Varying a nanobody against a bacterial YcfA family protein

The target, a YcfA family protein: MPKKIRELKAILRKAGFICLKDRGKGSHTVWEHPNVEKNVILSGKDGRDAQRYQEKRVEEAVKEAKKNEQS

The starting nanobody: QVQLVETGGGLVQPGGSLRLSCTASGFSVSVYWMNWVRQAPGKGLEWLSSILKSEGFKTYADSVKGRFTISRDNAKNTLYLQMNSLQPDDTAVYFCARTLMKGGVLILAYWGQGTQVTVSS

Folding the sequences together gives this model.
Amino acid sequence: MPKKIRELKAILRKAGFICLKDRGKGSHTVWEHPNVEKNVILSGKDGRDAQRYQEKRVEEAVKEAKKNEQS
Amino acid sequence: QVQLVETGGGLVQPGGSLRLSCTASGFSVSVYWMNWVRQAPGKGLEWLSSILKSEGFKTYADSVKGRFTISRDNAKNTLYLQMNSLQPDDTAVYFCARTLMKGGVLILAYWGQGTQVTVSS
């Protein structure tokens, strides 16, 4: 079963990403991590199912964050 | 090689202004969290300001809020600190640094050599 958008947000938060609260545009949220060059953007309300590409992007971003700790 | 070089320090009178520059090589200031910190004589490091990757997301220590402004010029790969209304207790060596997360903890890395700011009559 696909994850919910809220579950992807929880994964990002646990991995050390912060949500930029002031961007305030519809259901889009922007997530930054100091070790990750490209921000993660999640569209969709918390209760909606995530799309496959969103799940994959979150997985890739979390891997990048961990990989770059060893720099 | 990753390197940060601070310039623009000097002697100013109380109430004066300075703009510090921090030029990066080996990485782009536009895609990382960047910081200004200072160390006054005989004191520890004091964090002053951070700028995130997204435009407009800047934070400041209470001691400098309203007087100091962090900014960057991505084309020049340079971070700036505009310092206004300087007072003698702003006298310090000023450093820029990049934020990293390591083991779940935020650290400051790739420190420059620092630039001296002295505020005195």

The site centres on a target loop running from Glu32 to Asn39. Around it lie target Ile18, Leu20 and Arg23, the stretch from Arg13 to Gly16, and Asn68, Glu69 and Ser71 near the chain's end. The structures and binding effects described here are all computed, and none has been measured.

Each variant is made from the baseline, the best design so far, and compared with it. Numbering is sequential along each chain, and residues belong to the nanobody unless marked as the target's. CDR1, CDR2 and CDR3 are its binding loops.

What follows from p.Phe57Tyr, p.Lys102Ile and p.Tyr110His, where Phe57 rests on target Leu20, and Lys102 and Tyr110 graze target Glu69 and Ser71 respectively? The variant ranks better and becomes the baseline. Tyr57 contacts target Leu20, Lys21 and Arg23 and hydrogen-bonds to the Lys21 backbone, while the backbone of Glu55 gains a bond to target Arg23. Ile102 remains marginal and His110 has no lasting contact, so CDR2 is the likeliest source of the gain.

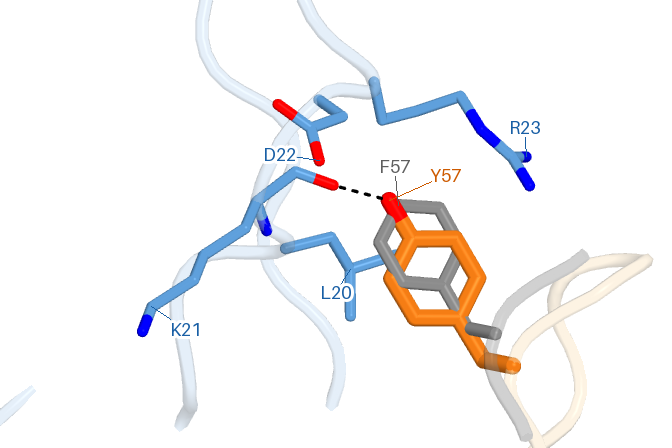
The p.Phe57Tyr replacement near target Leu20, Lys21 and Arg23, with the old side chain gray, the new one orange and target residues blue. Each close-up shows one of several predicted models, with close polar atoms joined by dashes; the description keeps to bonds found in a majority of the models.

How do p.Glu55Thr and p.Thr99Ser fare, given that Glu55 bonds through its backbone to target Arg23 and Thr99 lies against target Pro34? Predicted binding is far weaker. No reliable bound arrangement emerges, so contacts cannot show which replacement is responsible.

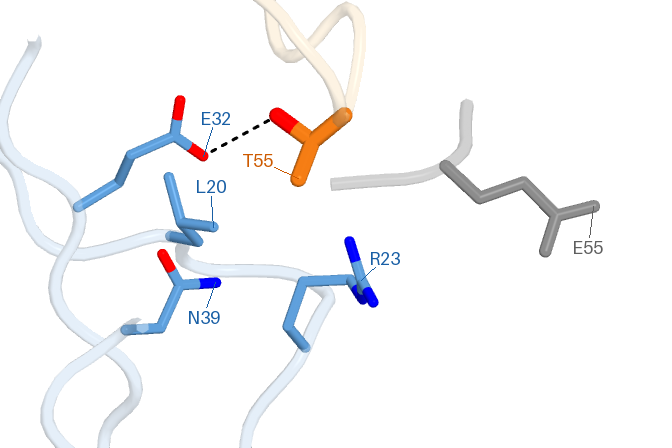
The p.Glu55Thr replacement with target Leu20, Arg23, Glu32 and Asn39.

What about p.Tyr32Arg with p.Ser54Met? In the baseline, Tyr32 only brushes target Pro34, and Ser54 hydrogen-bonds to target Glu32 and Asn39. The pair is predicted to be beneficial and is carried forward. Arg32, in CDR1, forms a salt bridge with target Glu37 and bonds to the backbone of target Asn35. Met54 keeps a backbone bond to target Glu32 and trades serine's side-chain bonds for packing against target Leu20 and Arg23. Charge pairing, added nonpolar contact or both may explain the gain.

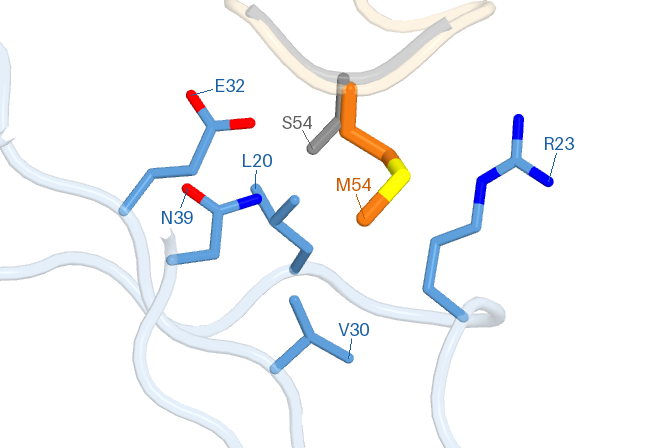
The p.Ser54Met replacement among target Leu20, Arg23, Glu32 and Asn39.

Where do p.Tyr57Arg, p.Leu100Phe, p.Ile102Asn and p.Leu106Ile lead? Tyr57 engages target Leu20, Lys21 and Arg23, Ile102 now rests on target Glu69, and both leucines skim target Pro34. This variant ranks far worse. Arg57 retains target Leu20 and forms a salt bridge with target Asp22, and Phe100 and Asn102 reach target Gln70. However, Met54 and Glu55 lose their backbone bonds to the target, suggesting that the new contacts come at the price of a disturbed CDR2.

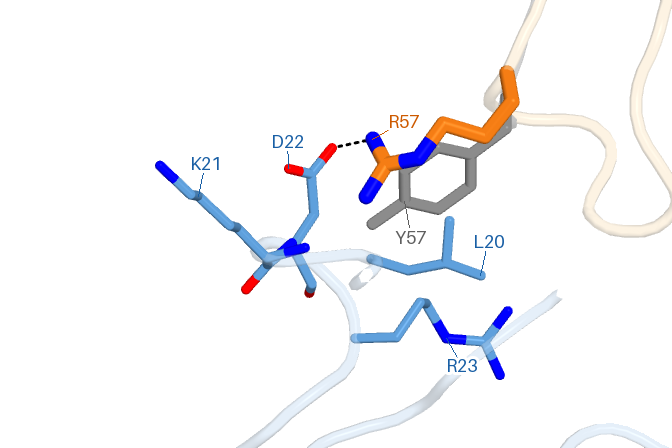
The p.Tyr57Arg replacement beside target Leu20, Asp22 and Arg23.

What happens with p.Lys53Gly and p.Met54Ser? Lys53 hydrogen-bonds to target Glu32 and Asn39 and to the backbone of target Val36 and Glu37, while Met54 covers target Leu20 and Arg23. The pair is predicted to be strongly deleterious, and the nanobody's placement becomes uncertain. Glycine probably removes an anchor to the central loop while making CDR2 more flexible.

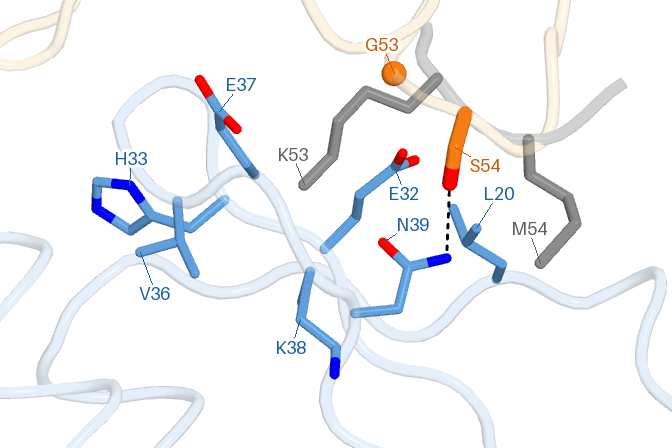
The p.Lys53Gly and p.Met54Ser replacements with target Glu32, Val36, Glu37 and Asn39.

How does the design respond to p.Arg32Tyr and p.Leu52Arg? Arg32 pairs with target Glu37, and Leu52 lightly touches target Ile18, Leu20 and Glu32. Predicted binding is much weaker. Tyr32 merely leans on target Asn35, and although Arg52 forms a salt bridge with target Glu32, Lys53 and Met54 lose their backbone bonds to that residue. Trp33 also parts from target His33. The new charge pair seems a poor exchange for so much existing fit.

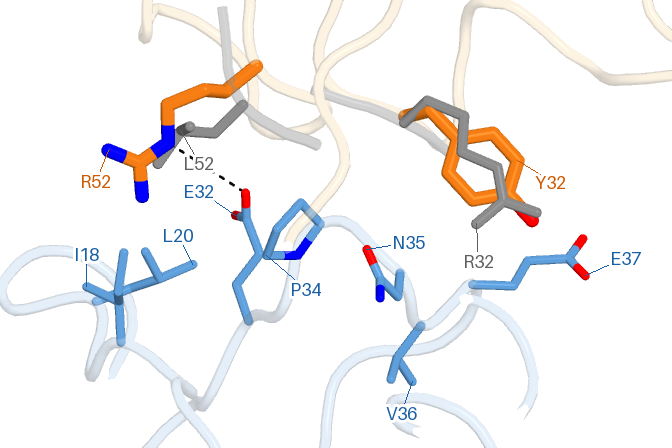
The p.Arg32Tyr and p.Leu52Arg replacements with target Glu32, Asn35 and Glu37.

What if p.Lys53Ala accompanies p.Met54Ser, changing the lysine bonded to the target's central loop and the methionine on target Leu20 and Arg23? The variant ranks worse. Ala53 keeps only the backbone bond to target Glu32, and Ser54 bonds to target Glu32 and Asn39. The decline is smaller than with Gly53 and the same serine, perhaps because alanine holds the backbone in shape better.

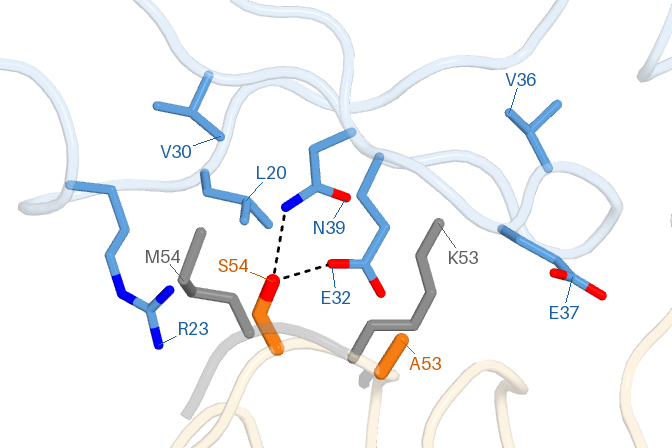
The p.Lys53Ala and p.Met54Ser replacements near target Leu20, Glu32 and Asn39.

What comes of p.Val31Lys, p.Trp33Tyr, p.Lys53Gly and p.Met54Ser? Val31 touches target Glu37, Trp33 spans target Ile18, Glu32, His33 and Pro34, and Trp33, Lys53 and Met54 all hydrogen-bond to target Glu32. Predicted binding is far weaker. Lys31 still meets target Glu37, but Tyr33 only packs against target Glu32 and Pro34, Gly53 hardly reaches the target, and Arg32 loses its salt bridge. The smaller side chains at 33 and 53 probably loosen the hold on the central loop.

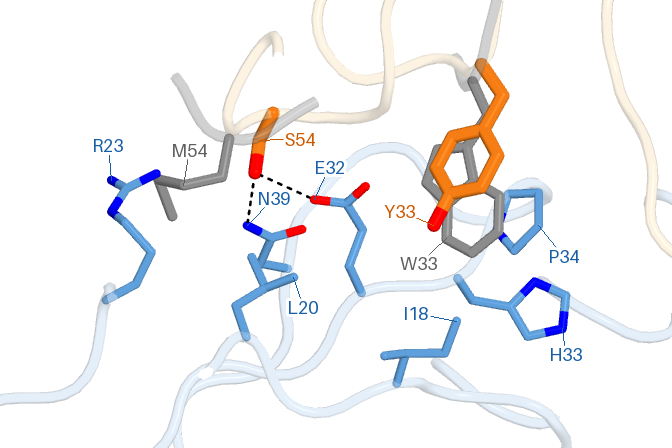
The p.Trp33Tyr and p.Met54Ser replacements with target Ile18, Glu32, His33 and Pro34.

How do p.Lys53Thr and p.Glu55Asp compare, when Lys53 reaches target Val36, Glu37 and Asn39 and the Glu55 backbone bonds to target Arg23? They rank far worse, with no dependable model of the complex. Threonine is plausibly too short to make lysine's bonds, though aspartate may contribute to the loss.

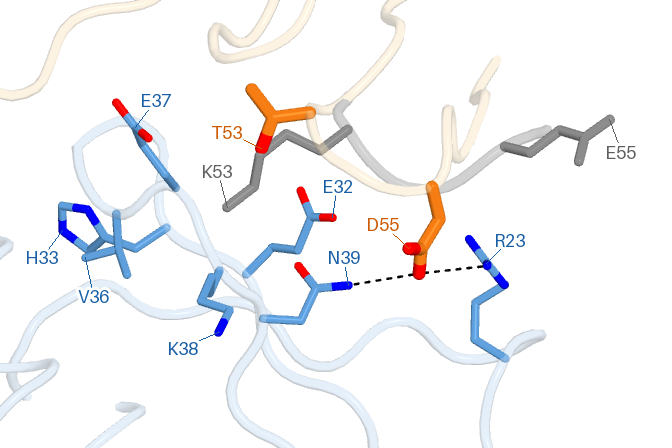
The p.Lys53Thr and p.Glu55Asp replacements with target Arg23, Glu32, Glu37 and Asn39.

What is the effect of p.Met54Ser, p.Thr99Ser, p.Leu100Met and p.Gly103Arg? Met54 sits on target Leu20 and Arg23, Thr99 meets target Pro34, Leu100 makes only glancing contacts, and the Gly103 backbone bonds to target Glu69. The set is predicted to be deleterious. Arg103 preserves that bond and Met100 also meets target Glu69, but Ser54 swaps packing for hydrogen bonds and Ser99 scarcely reaches target Pro34. Lost nonpolar contact at the two serines is a reasonable explanation.

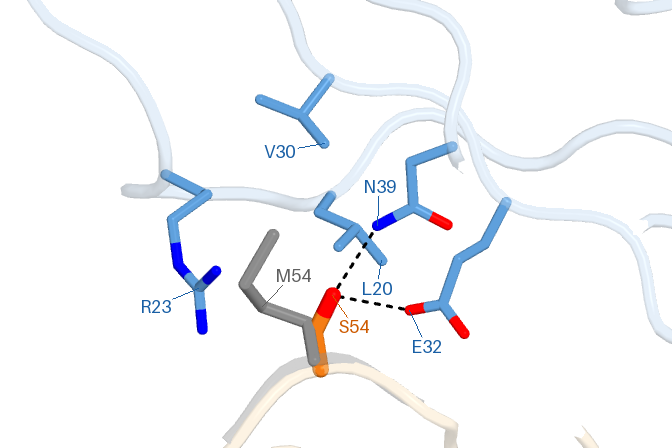
The p.Met54Ser replacement among target Leu20, Arg23, Glu32 and Asn39.

What do p.Arg98Gly, p.Leu100Phe and p.Leu106Thr do, where Arg98 grazes target Ser71 and both leucines brush target Pro34? Predicted binding is much weaker. Phe100 remains marginal, Gly98 and Thr106 make no sustained contact, and Arg32 loses its salt bridge to target Glu37. The replaced residues' contacts do not explain so large a drop; these positions may support the shape of CDR3.

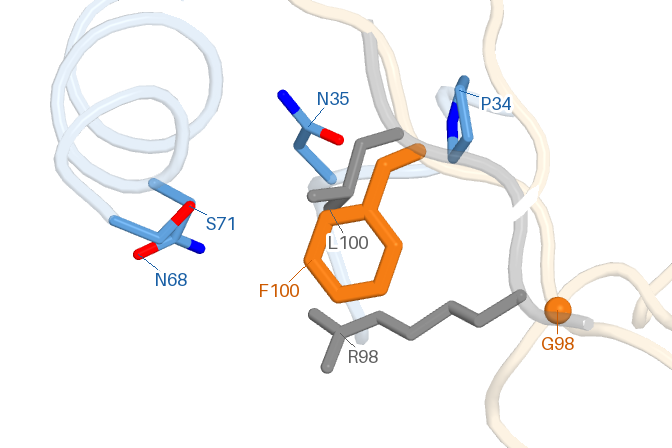
The p.Leu100Phe and p.Arg98Gly replacements near target Pro34, Asn35, Asn68 and Ser71.

How does a variant with p.Leu52Asn, p.Thr99Gly, p.Met101Leu and p.Gly104Glu perform? Leu52 and Gly104 touch the target only lightly, Thr99 rests on target Pro34, and Met101 fits against target Gly16, His33 and Pro34 with a backbone bond to target Asn35. It ranks far worse and cannot be placed reliably. Poorer packing around target Pro34 is one possible cause.

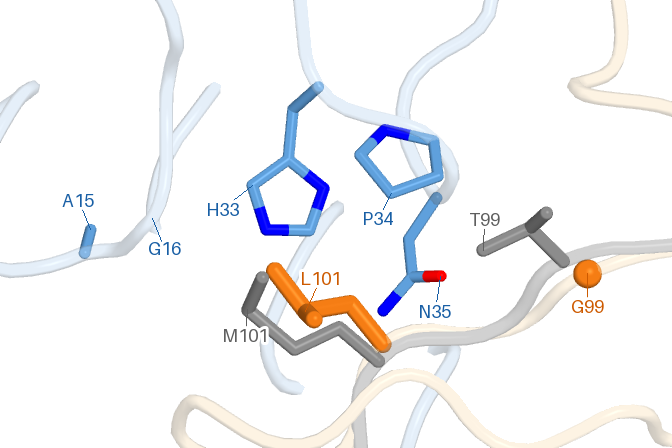
The p.Met101Leu and p.Thr99Gly replacements with target Gly16, His33, Pro34 and Asn35.

And p.Lys53Arg with p.Met54Val, at the lysine bonded along the target's central loop and the methionine against target Leu20 and Arg23? Predicted binding is weaker. Val54 keeps the same partners, while Arg53 adds packing against target Glu37 and Lys38 but loses the bond to the backbone of target Val36. Positive charge alone may not reproduce lysine's fit, or the shorter valine may pack less well.

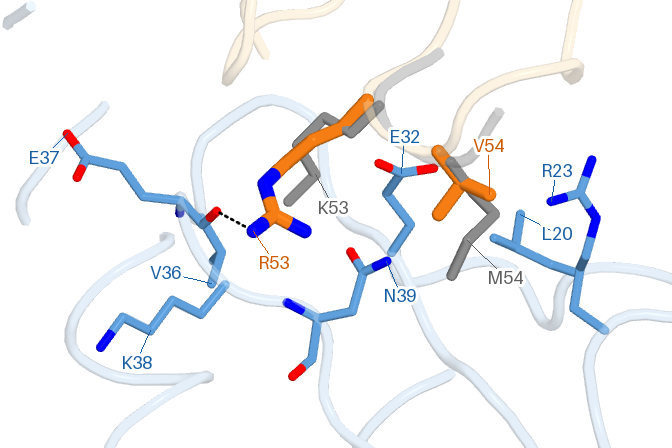
The p.Lys53Arg and p.Met54Val replacements with target Leu20, Glu32, Val36 and Lys38.

What results from p.Gly56Ser, p.Tyr57Phe, p.Gly104Arg and p.His110Tyr? Tyr57 lies on target Leu20 and Arg23 and bonds to target Lys21, while Gly56, Gly104 and His110 graze target Arg23, Glu69 and Ser71 respectively. Predicted binding is stronger, making this the baseline. Arg104 bonds to the backbone of target Lys14 and rests on target Gly16, and Tyr110 meets target Ser71 and bonds to its backbone. Arg32 adds a bond to the backbone of target Pro34. Ser56 stays peripheral, and Phe57 keeps the packing, although the hydrogen bonds from positions 55 and 57 go. The wider reach of CDR3 probably outweighs those losses.

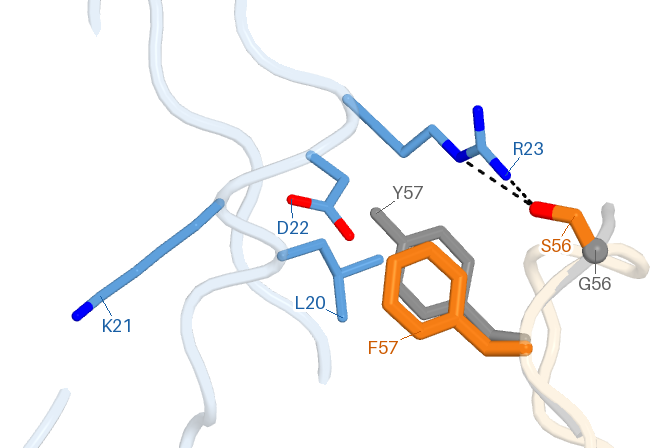
The p.Tyr57Phe and p.Gly56Ser replacements beside target Leu20, Lys21 and Arg23.

Where does the design stand after p.Phe57Tyr, p.Thr99Asp and p.Gly103Arg? Phe57 covers target Leu20 and Arg23, Thr99 touches target Pro34, and the Gly103 backbone bonds to target Glu69. The combination is predicted to be strongly deleterious and yields no trustworthy complex. Tyr57 and Arg103 have each appeared in modelled complexes, so suspicion falls on Asp99, which would put a charge beside a nonpolar proline ring.

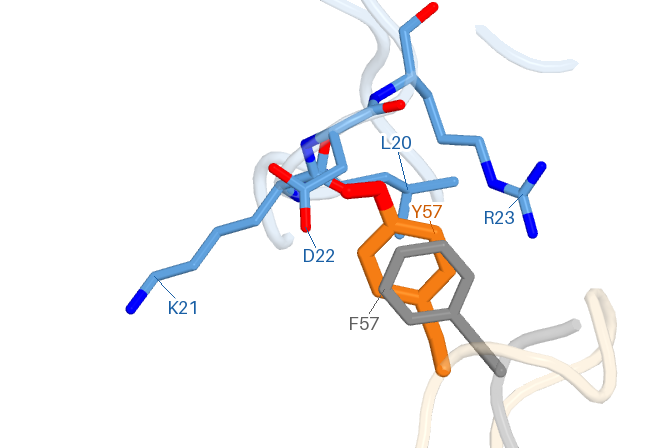
The p.Phe57Tyr replacement with target Leu20, Lys21, Asp22 and Arg23.

What of p.Trp33Tyr with p.Thr99Phe, where both old residues contact target Pro34 and Trp33 also hydrogen-bonds to target Glu32? The pair ranks far worse, leaving the binding geometry unresolved. Tyrosine may cover too little of the loop, and phenylalanine may crowd the space that threonine fills.

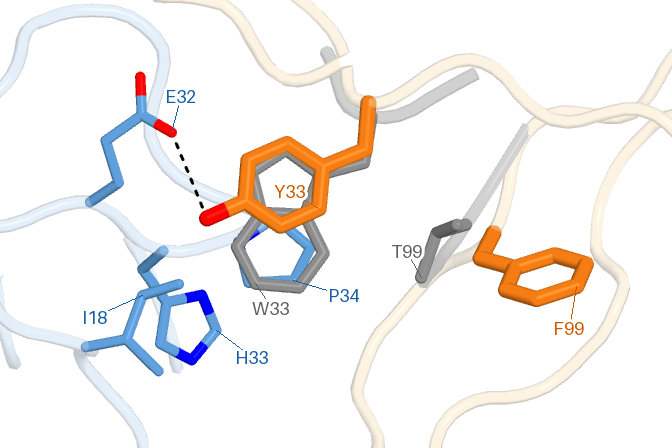
The p.Trp33Tyr and p.Thr99Phe replacements near target Ile18, Glu32, His33 and Pro34.

How do p.Trp33Val, p.Lys53Tyr, p.Ser56Gln and p.Ile102Tyr turn out? Trp33 and Lys53 engage target Glu32 and its loop, whereas Ser56 and Ile102 skim target Arg23 and Glu69 respectively. Predicted binding is far weaker, and no convincing placement is found. Changing both of those loop-gripping side chains at once is the likeliest cause.

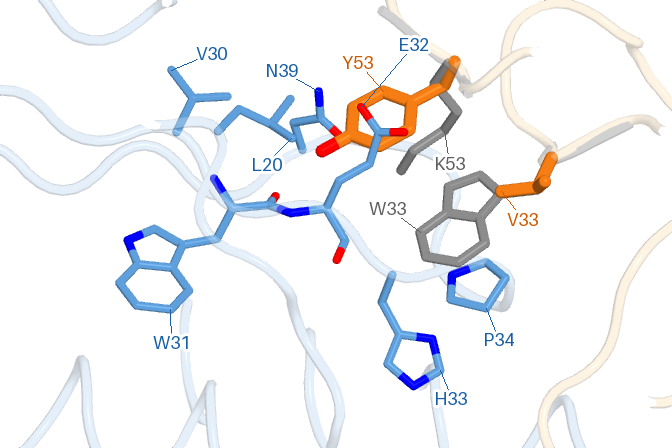
The p.Lys53Tyr and p.Trp33Val replacements, laid onto the baseline's pose, with target Glu32, His33, Pro34 and Asn39.

What changes with p.Phe57Val, p.Leu100Phe, p.Arg104Lys and p.Tyr110Asn? Phe57 covers target Leu20 and Arg23, Leu100 now rests on target Glu69, and Arg104 and Tyr110 bond to the target backbone at Lys14 and Ser71 respectively. The variant ranks worse. Phe100 meets target Ser71, but Val57 and Lys104 make only faint contact and Asn110 has none that persists. The smaller side chains apparently fall short of the site's edges.

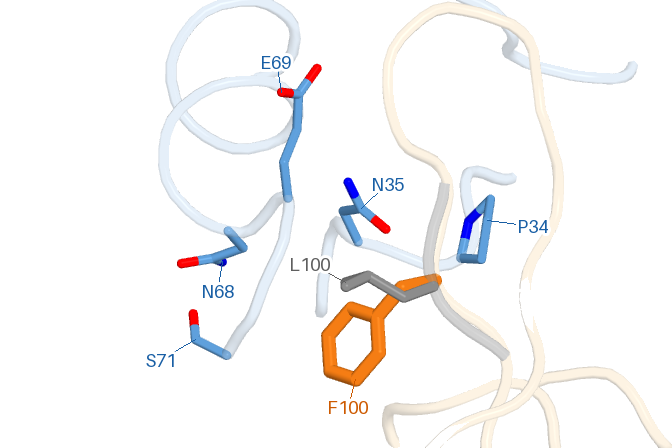
The p.Leu100Phe replacement near target Pro34, Glu69 and Ser71.

The best design overall is the baseline formed by p.Gly56Ser, p.Tyr57Phe, p.Gly104Arg and p.His110Tyr. It ranks far better than the start, and its interface is predicted with confidence. With Phe57 and Tyr110 restored, its net replacements are p.Tyr32Arg, p.Ser54Met, p.Gly56Ser, p.Lys102Ile and p.Gly104Arg.

Its sequence: QVQLVETGGGLVQPGGSLRLSCTASGFSVSVRWMNWVRQAPGKGLEWLSSILKMESFKTYADSVKGRFTISRDNAKNTLYLQMNSLQPDDTAVYFCARTLMIGRVLILAYWGQGTQVTVSS

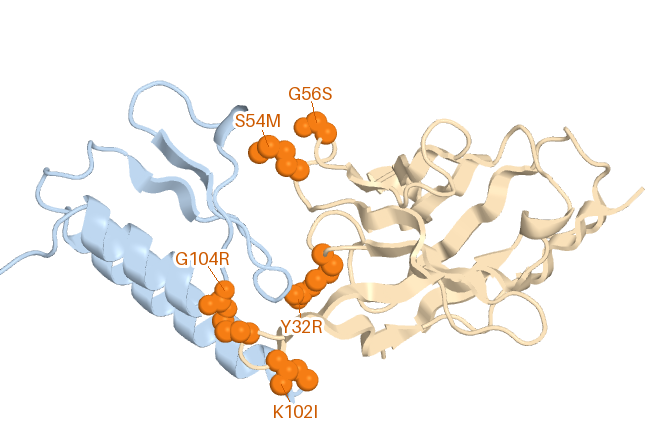
The whole final complex, with the target pale blue, the nanobody pale orange and side chains that differ from the start as orange spheres.

Because replacements always come in groups, preferences at single positions are inferences. The predictions favor a close hold on the target's central loop: a broad tryptophan ring at 33 over target Ile18 and Glu32 to Pro34, a lysine at 53 reaching target Val36, Glu37 and Asn39, and an arginine at 32 pairing with target Glu37. Backbone bonds from 53 and 54 secure target Glu32, while a compact threonine at 99 and a flexible methionine at 101 fit around target Pro34.

At the edges, they favor methionine at 54 and an aromatic ring at 57 against target Leu20 and Arg23, along with long hydrogen-bonding side chains, Arg104 and Tyr110, that reach the target backbone. They disfavor variants that shrink Trp33, replace Lys53 or Thr99, put phenylalanine at 100, or gain a salt bridge while losing the backbone bonds of CDR2.